The starting design was a nanobody modelled against gamma-glutamyl-putrescine synthetase from Klebsiella, where it lay across a patch of helices and adjoining loops.

Target sequence: MKSMRAGGMHIHISMLNNKGENVLVDGDGEDSVLLKRALAGMIDLMPASMALLAPNVNSYRRFQPGMYVPTQASWGHNNRTVALRIPCGERQNHRVEYRVAGADANPYLVMAAIFAGILHGLDNPQLPLQEEVEGNGLEQEGLPFPIRQSDALWEFMQNDHLRERLGERFCHVFHACKHDELLQFERLITETEIEWMLKNA

Starting nanobody: EVQLVESGGGLVQAGGSLRLSCAASGSISSVRVVGWYRQAPGKQRVVVASINSSGIPSYSNSVKGRFTISRDNAKNTVYLQMNSLKPEDTAVYYCWLLDLDLDEYWGQGTQVTVSS

A model of the two together, with the target as the first chain:
């Protein structure tokens, strides 16, 4: 049996105002209110965004047991076990590392999902932000996101906030195309299926 | 640069009402979010209510149904109508604005005290 690995894509986001100042860090060098709002929005939309972040059937192999990839929408400082990491560094480099997207994803659609999450948080300052993860985030409970494409496509179409930002027509077309691709993949006969059929015959 | 000036705070009995006003030195119709935070003694400043650029209000769970945020774009003024006040609502209330350039502006704060 052949095995395949899907690579990850980590995207670093800083936000500057028109004066060139980093708005993710406050005057004391700590996380700003805007950073926390962006995190809350990105977390809230992450489950629905998975269809864009992991766009192919094989994209979800990265989330199998034993892989060192987060499966929950979590955040923390300099913590590689979370979905949204805040690296340590200088004030002007204060940023969020979005760690969920796959290397096989369309980078423009990944950026659209990230920006949708950020704007969702900035526009809705009442969104709660869960506590940051300070230990092994792979062992802690949090907001799960789908780790199978069928679930991801379902969640993608259930989120009104994400669809409003991406556009109804785009979302319906994207879902239809990816759903059809999933069905076509499910019709393929693999070497494993043949081996299991021979074993059981 | 935007200046925010709050008014309308004071002492009120539990169950009573107050209306806070925040006058802005610039347009509030072209901002990303405008709203109110509060800071109770010994606690961190937390959001109470806001209006985004689409005019959609949002509220924290502790004030839903009791507080109403509104704005008057012609007067560049944001209001917070506070009804059914509780002693837990005692705090300094701050007007807050996030502009489209991602700059934050804060008012000086107005004290609200709710006696039992």
């Amino acid at each position: 049996m052949k095995s395949m690995r899907a690579g990850g894509m980590h995207i670093h986001i800083s936000m500057l105002n028109n004066k060139g100042e980093n708005v993710l860090v406050d005057g004391d060098g700590e996380d700003s209110v805007l950073l926390k709002r962006a995190l809350a929005g990105m977390i809230d939309l992450m489950p629905a965004s998975m269809a864009l972040l992991a766009p192919n059937v094989n994209s979800y192999r990265r989330f199998q047991p034993g892989m060192y990839v987060p499966t929950q929408a979590s955040w923390g400082h300099n913590n590689r076990t979370v979905a949204l990491r805040i690296p340590c560094g200088e004030r002007q480099n204060h940023r969020v590392e979005y760690r969920v997207a796959g290397a096989d994803a369309n980078p423009y659609l990944v950026m659209a999902a990230i920006f949708a999450g950020i704007l969702h948080g900035l526009d809705n300052p009442q969104l709660p932000l869960q506590e940051e993860v300070e230990g092994n985030g792979l062992e802690q409970e949090g907001l799960p996101f789908p780790i199978r494409q069928s679930d991801a496509l379902w969640e993608f179409m259930q989120n009104d906030h994400l669809r409003e930002r991406l556009g109804e027509r785009f979302c319906h077309v994207f879902h239809a195309c990816k759903h059809d691709e999933l069905l076509q993949f499910e019709r393929l006969i693999t070497e494993t299926e043949i081996e299991w059929m021979l074993k059981n015959a | 640069e935007v200046q925010l000036v709050e008014s309308g705070g004071g002492l009120v009995q539990a169950g009573g009402s107050l209306r806070l006003s925040c006058a802005a030195s610039g347009s509030i119709s072209s901002v990303r979010v405008v709203g109110w935070y509060r800071q109770a003694p010994g606690k961190q400043r937390v959001v109470v209510a806001s209006i985004n650029s689409s005019g959609i209000p949002s509220y924290s769970n502790s004030v839903k149904g009791r507080f109403t945020i509104s704005r008057d774009n012609a007067k560049n003024t944001v209001y917070l109508q506070m009804n059914s006040l509780k002693p837990e609502d005692t705090a300094v209330y701050y007007c807050w604005l996030l502009d489209l350039d991602l700059d934050e502006y804060w008012g000086q704060g107005t004290q609200v005290t709710v006696s039992s």

Residues are numbered sequentially along each chain, without an antibody numbering scheme. On one side of the site, binder Arg32 in CDR1 formed a salt bridge with target Asp123 and leaned on Leu122, while binder Val33, Val47, Ser50 and Ser58 gathered around the target stretch from Asp123 to Gln126. In CDR3, Leu98 and Glu104 rested against target Leu34, and Asp101, Leu102 and Asp103 met the target loop bearing Asn17, Asn18 and Val23.

All structures and effects here were computed, and none was measured in a laboratory. Each mutant was compared with its parent sequence, the best design up to that point.

## Mutant 1: R32K

The swap R32K in CDR1 was predicted to impair binding severely. Arginine had paired with target Asp123 and lain against Leu122, but with lysine the nanobody could not be placed reliably. Since the charge was preserved, the reach or shape of arginine's broad guanidinium group probably mattered.

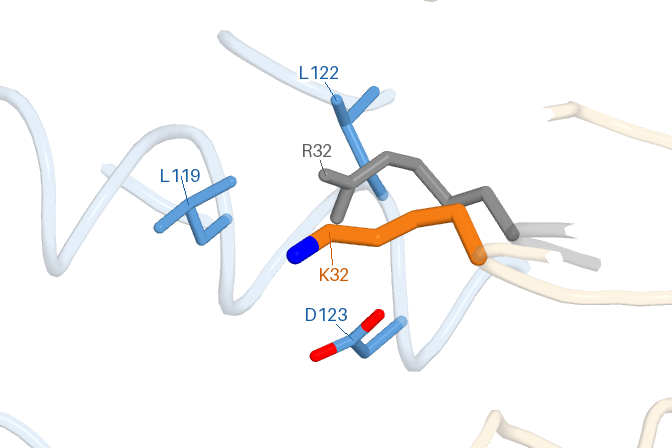
R32K is shown with the old side chain in gray, the new one in orange, and target Leu119, Leu122 and Asp123 in blue. Here and below, any dashes link polar atoms that lie close in one sampled model; the description keeps to bonds found in a majority of the models.

## Mutant 2: N52K and E104D

Together, N52K and E104D were predicted to improve binding. In CDR2, Asn52 had only grazed target Asp123, whereas Lys52 packed against it and hydrogen-bonded to Asn124. The shorter Asp104 kept the CDR3 contact with target Leu34. Binder Trp106 also reached target Val33, while binder Arg32 left Leu122. A lysine beside an acidic residue is a plausible benefit, although neither swap was tested alone. Both were carried forward.

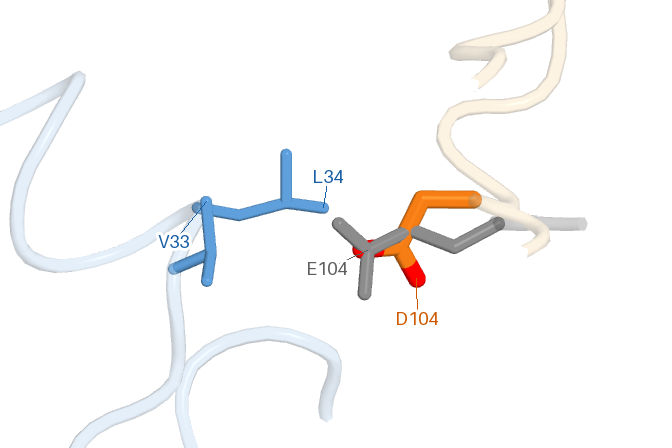
E104D is shown beside target Val33 and Leu34.

## Mutant 3: D103N

A large improvement in binding was predicted for D103N in CDR3. Aspartate had hydrogen-bonded to target Asn17; asparagine bonded to both Asn17 and Asn18, and binder Leu102 settled against Asn17 too. An amide can donate hydrogen bonds as well as accept them, which probably suited this loop. It also removed a negative charge that had lain near target Glu21 in the starting design. The swap joined the parent sequence.

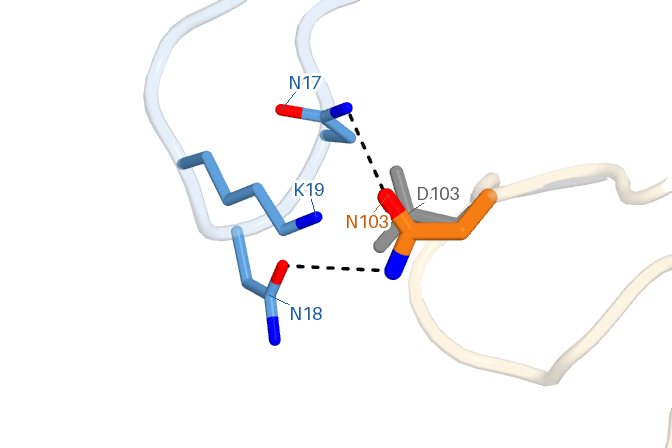
D103N appears with target Asn17, Asn18 and Lys19.

## Mutant 4: P57T

P57T was predicted to be neutral. Neither residue at this CDR2 position made lasting contact with the target, and the loss of a backbone hydrogen bond between binder Ser58 and target Gln126 carried no evident cost. The parent sequence kept proline.

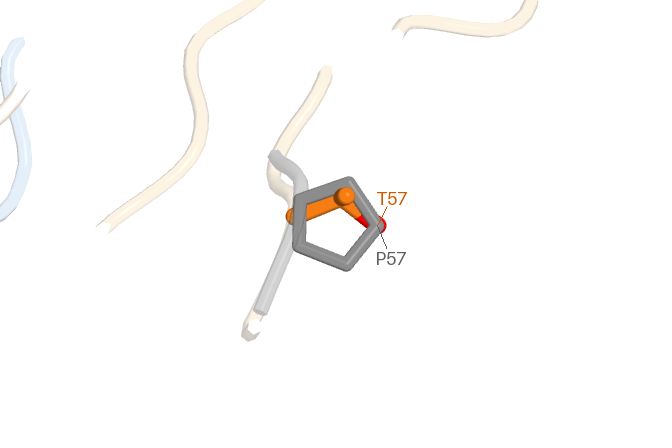
P57T is shown with no target residue near enough to draw.

## Mutant 5: R32W and Y59K

Combining R32W with Y59K was predicted to destabilize the complex greatly. Trp32 lay against target Leu119 and Leu122 and hydrogen-bonded to Asp123, but could not form the salt bridge. Binder position 59 only brushed target Gln126 before and after, while the hydrogen bonds around Gln126 rearranged and binder Tyr37 left target Val33. Added hydrophobic contact may have been a poor exchange for the charge pair, though Y59K could have contributed.

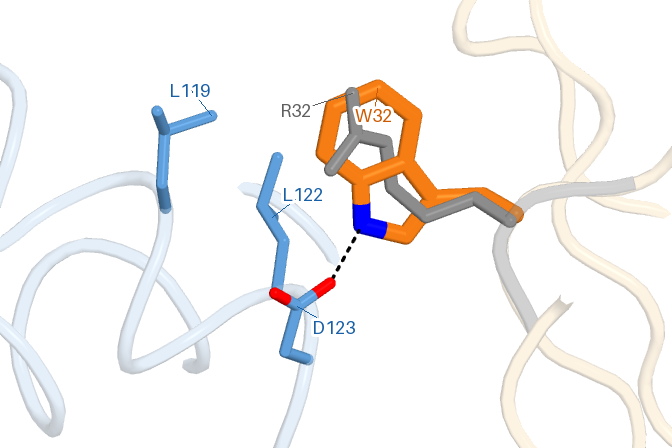
R32W is drawn with target Leu119, Leu122 and Asp123.

## Mutant 6: D104R

D104R in CDR3 was predicted to be highly damaging. Asp104 had made only a glancing contact with target Leu34 in the parent sequence, yet the mutant had no dependable binding arrangement. That contact does not explain the result. One possibility is that a long, positive side chain fitted poorly near target Arg37.

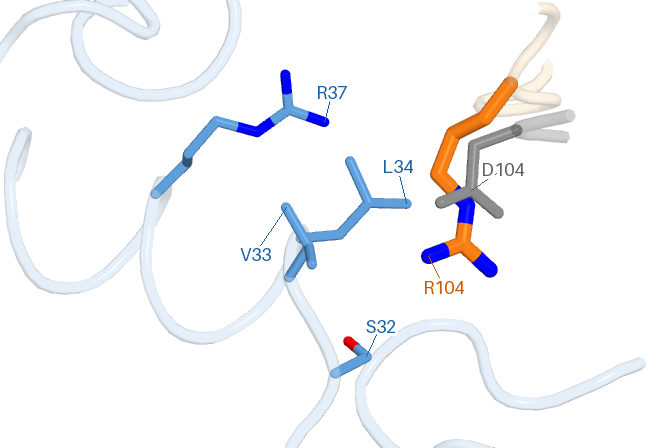
D104R is shown near target Ser32, Val33, Leu34 and Arg37.

## Mutant 7: V33L and S50E

The pair V33L and S50E was predicted to be strongly deleterious. Binder Val33 had rested on target Pro125, whereas leucine merely skimmed Arg37 and Leu122. Glu50 stayed against target Pro125 and gained a salt bridge to Arg37, but lacked serine's hydrogen bond to Gln126. Binder Val47 and Ser58 also lost their hold on Gln126, which formed backbone hydrogen bonds with binder Tyr59 and Ser60 instead. The larger side chains seem to have shifted a close fit, at a cost the new bonds did not repay.

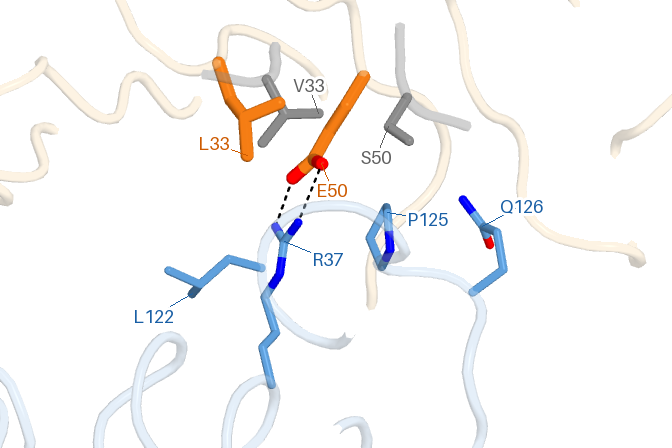
S50E and V33L appear with target Arg37, Leu122, Pro125 and Gln126.

## Mutant 8: N103Y

N103Y was predicted to impair binding sharply. Tyrosine still touched target Asn17 but made neither of asparagine's hydrogen bonds to Asn17 and Asn18, and binder Leu102 slipped off Asn17. This suggests that the loop needed a compact, well-placed polar group more than extra surface.

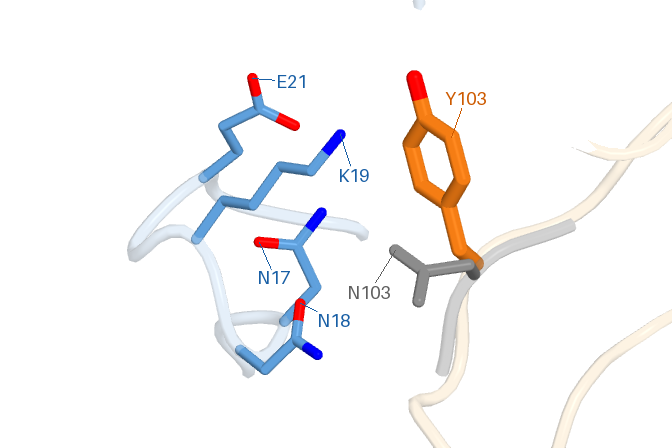
N103Y is shown with target Asn17, Asn18, Lys19 and Glu21.

## Mutant 9: R32S and D101H

R32S with D101H was predicted to destabilize the complex. Ser32 offered target Asp123 a hydrogen bond in place of arginine's salt bridge and packing. His101 stayed against target Asn18, with a hydrogen bond between their backbones replacing the one aspartate had made. Either swap could account for the decline.

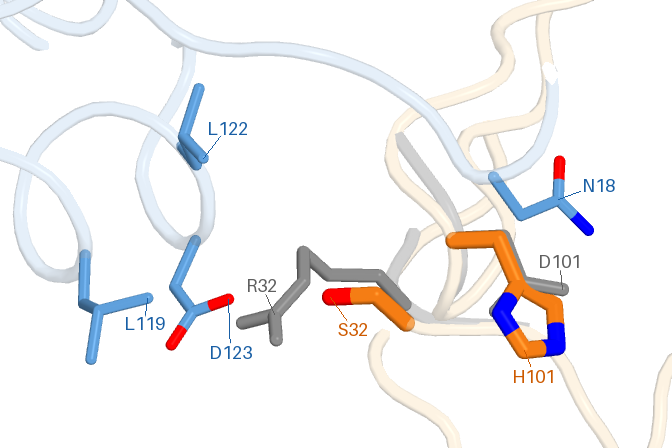
D101H and R32S are drawn with target Asn18, Leu119, Leu122 and Asp123.

## Mutant 10: S58L and L98Y

The prediction for S58L with L98Y was a severe impairment of binding. Leu58 kept serine's contacts with target Gln126 and added Asn124. Tyr98 kept leucine's contacts with target Leu34 and Leu122 and added a hydrogen bond to Asp123. Elsewhere, binder Asp101 lost a hydrogen bond to target Asn18. The added bulk may have strained the fit even as it created contacts.

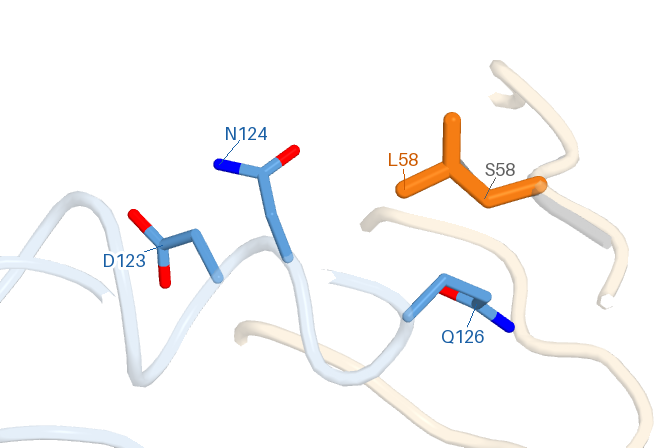
S58L appears beside target Asp123, Asn124 and Gln126.

## Mutant 11: S50N and N103H

Introduced together, S50N and N103H were predicted to be very damaging. Asn50 remained on target Pro125 without bonding to Gln126. His103 kept a hydrogen bond to target Asn18 and touched Lys19, but lost the bond to Asn17, and binder Leu102 withdrew from Met15 and Asn17. Both sides of the interface were disturbed, so the blame cannot be assigned to one swap.

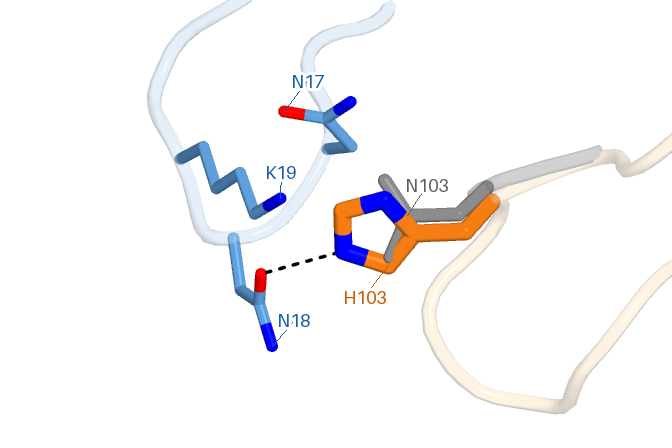
N103H is shown with target Asn17, Asn18 and Lys19.

## Mutant 12: R32N

R32N was predicted to be severely deleterious. Where arginine had formed its salt bridge with target Asp123, asparagine gave no convincing model of the complex. A short, neutral amide presumably could not stand in for the long, charged side chain.

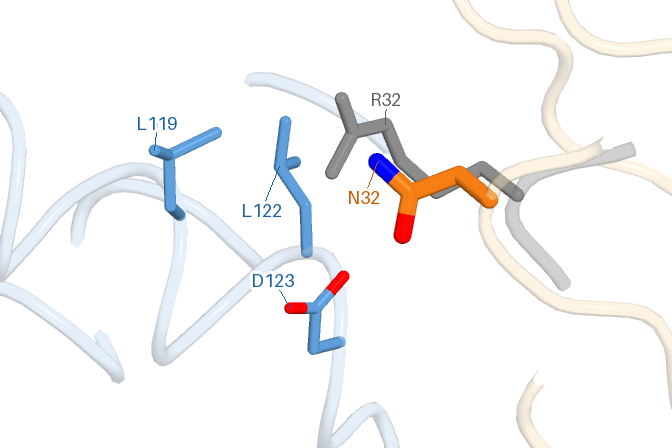
R32N is drawn near target Leu119, Leu122 and Asp123.

## Mutant 13: Y59T and L98V

Y59T and L98V were jointly predicted to impair binding. Thr59, like tyrosine, scarcely reached target Gln126. Leu98 had spanned target Leu34 and Leu122, but the shorter valine touched only Leu34. Binder Arg32 regained Leu122, while binder Asn103 lost its bond to Asn18 and Leu102 left Asn17. Underfilling the hydrophobic patch is a reasonable explanation, although L98V was not isolated.

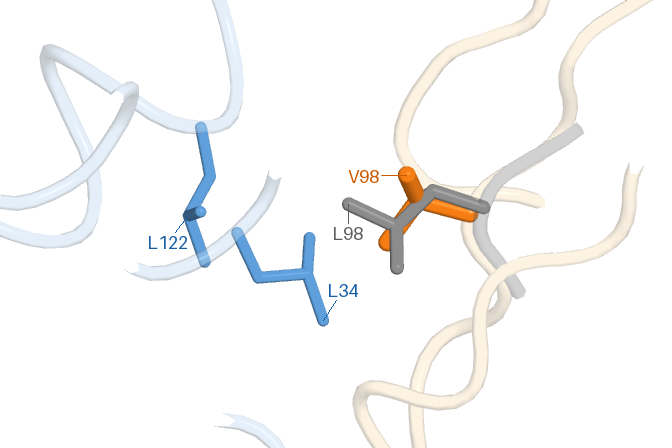
L98V appears with target Leu34 and Leu122.

## Mutant 14: S50L and K52N

S50L, paired with the reversion K52N, was predicted to destabilize the complex drastically. Ser50 had contacted target Pro125 and Gln126, and Lys52 had lain against Asp123; the mutant's position was too uncertain to assign contacts. Because the starting design had accommodated Asn52, suspicion falls more on the bulky, nonpolar Leu50.

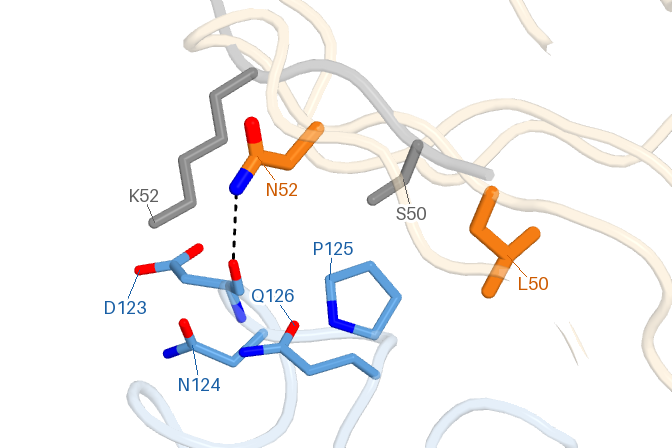
K52N and S50L are shown with target Asp123, Asn124, Pro125 and Gln126.

## Mutant 15: S54D and L100Y

S54D in CDR2 and L100Y in CDR3 were predicted to be advantageous as a pair. Neither position held a persistent target contact before or after. Binder Arg32 returned to target Leu122, but that had also happened in mutant 13, so the contacts leave the gain unexplained. Both swaps entered the parent sequence.

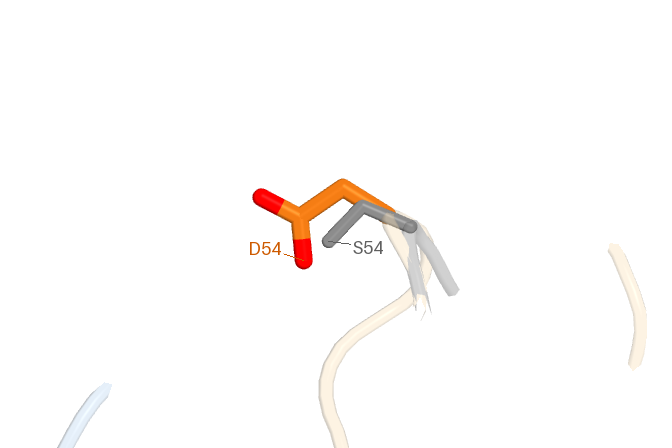
S54D is drawn without target residues, none being close enough.

## Mutant 16: Y59L

Y59L was predicted to be tolerated, with essentially no change. Tyrosine's faint contact with target Gln126 disappeared, suggesting that this CDR2 side chain had contributed little. The swap was not retained.

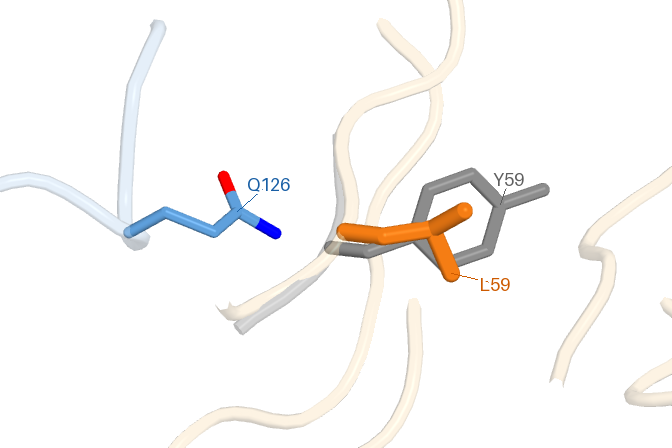
Y59L is shown near target Gln126.

## Mutant 17: K52M and D101S

A strongly deleterious effect was predicted for K52M with D101S. Methionine lay against target Asp123 as lysine had, but without a complementary charge. Ser101 still touched target Asn18 but lost aspartate's hydrogen bonds to it, including the one between backbones. Packing survived at both positions, which points to lost polar interactions at one or both.

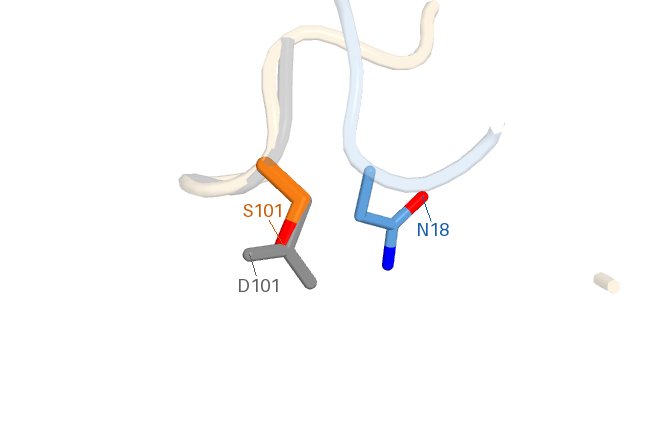
D101S appears beside target Asn18.

## Mutant 18: L98Y

On its own, L98Y was predicted to impair binding greatly. Tyrosine still contacted target Leu34 and Leu122, but binder Arg32 lost Leu122 and came near the like-charged target Arg165. The larger ring may have crowded the arginine aside. This result also suggests that L98Y could have been enough to cause the decline in mutant 10.

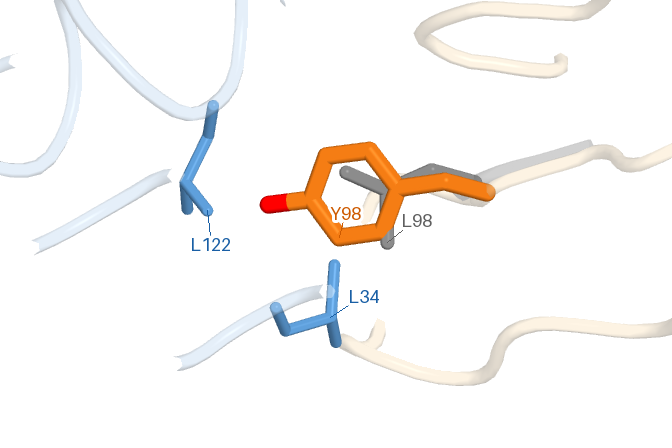
L98Y is drawn with target Leu34 and Leu122.

## The final design and what the target favors

The best design was mutant 15, which carried N52K, S54D, L100Y, D103N and E104D. It was predicted to bind far better than the starting nanobody, and its interface was modelled with confidence.

Final sequence: EVQLVESGGGLVQAGGSLRLSCAASGSISSVRVVGWYRQAPGKQRVVVASIKSDGIPSYSNSVKGRFTISRDNAKNTVYLQMNSLKPEDTAVYYCWLLDYDLNDYWGQGTQVTVSS

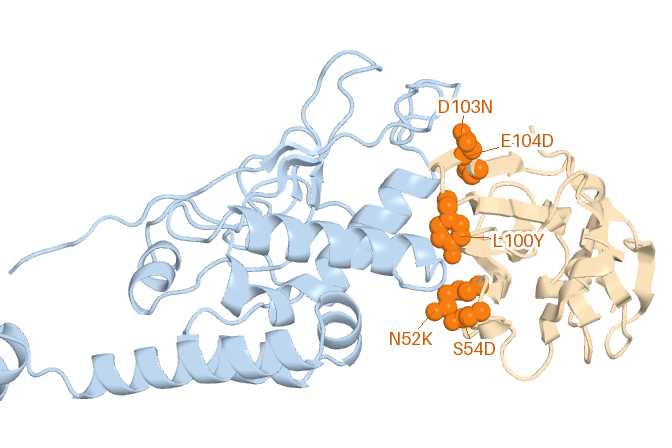
The whole final complex is shown with the target in pale blue, the binder in pale orange, and the side chains that differ from the start as orange spheres.

Around target Asp123, the predictions favored arginine at binder position 32, where even lysine was a poor substitute. They also supported lysine at 52, though only through paired swaps. Against target Pro125 and Gln126, they favored a small hydrogen-bonding serine at 50, accompanied by binder Val33, Val47 and Ser58. Every mutant that enlarged position 50 fared much worse, although each carried a second swap.

Between target Leu34 and Leu122, the preferred residue was a medium-sized hydrophobic one, binder Leu98. At the target's Asn17 and Asn18 loop, the neutral amide of binder Asn103 gave the clearest single predicted gain, supported by hydrogen bonds from Asp101 and packing from Leu102. Binder positions 57 and 59 each tolerated a swap, and Asp54 with Tyr100 helped without steady target contact.

The predictions argued against replacing Arg32, placing tyrosine at 98 or 103, putting arginine at 104, and adding bulk at the expense of existing hydrogen bonds and salt bridges.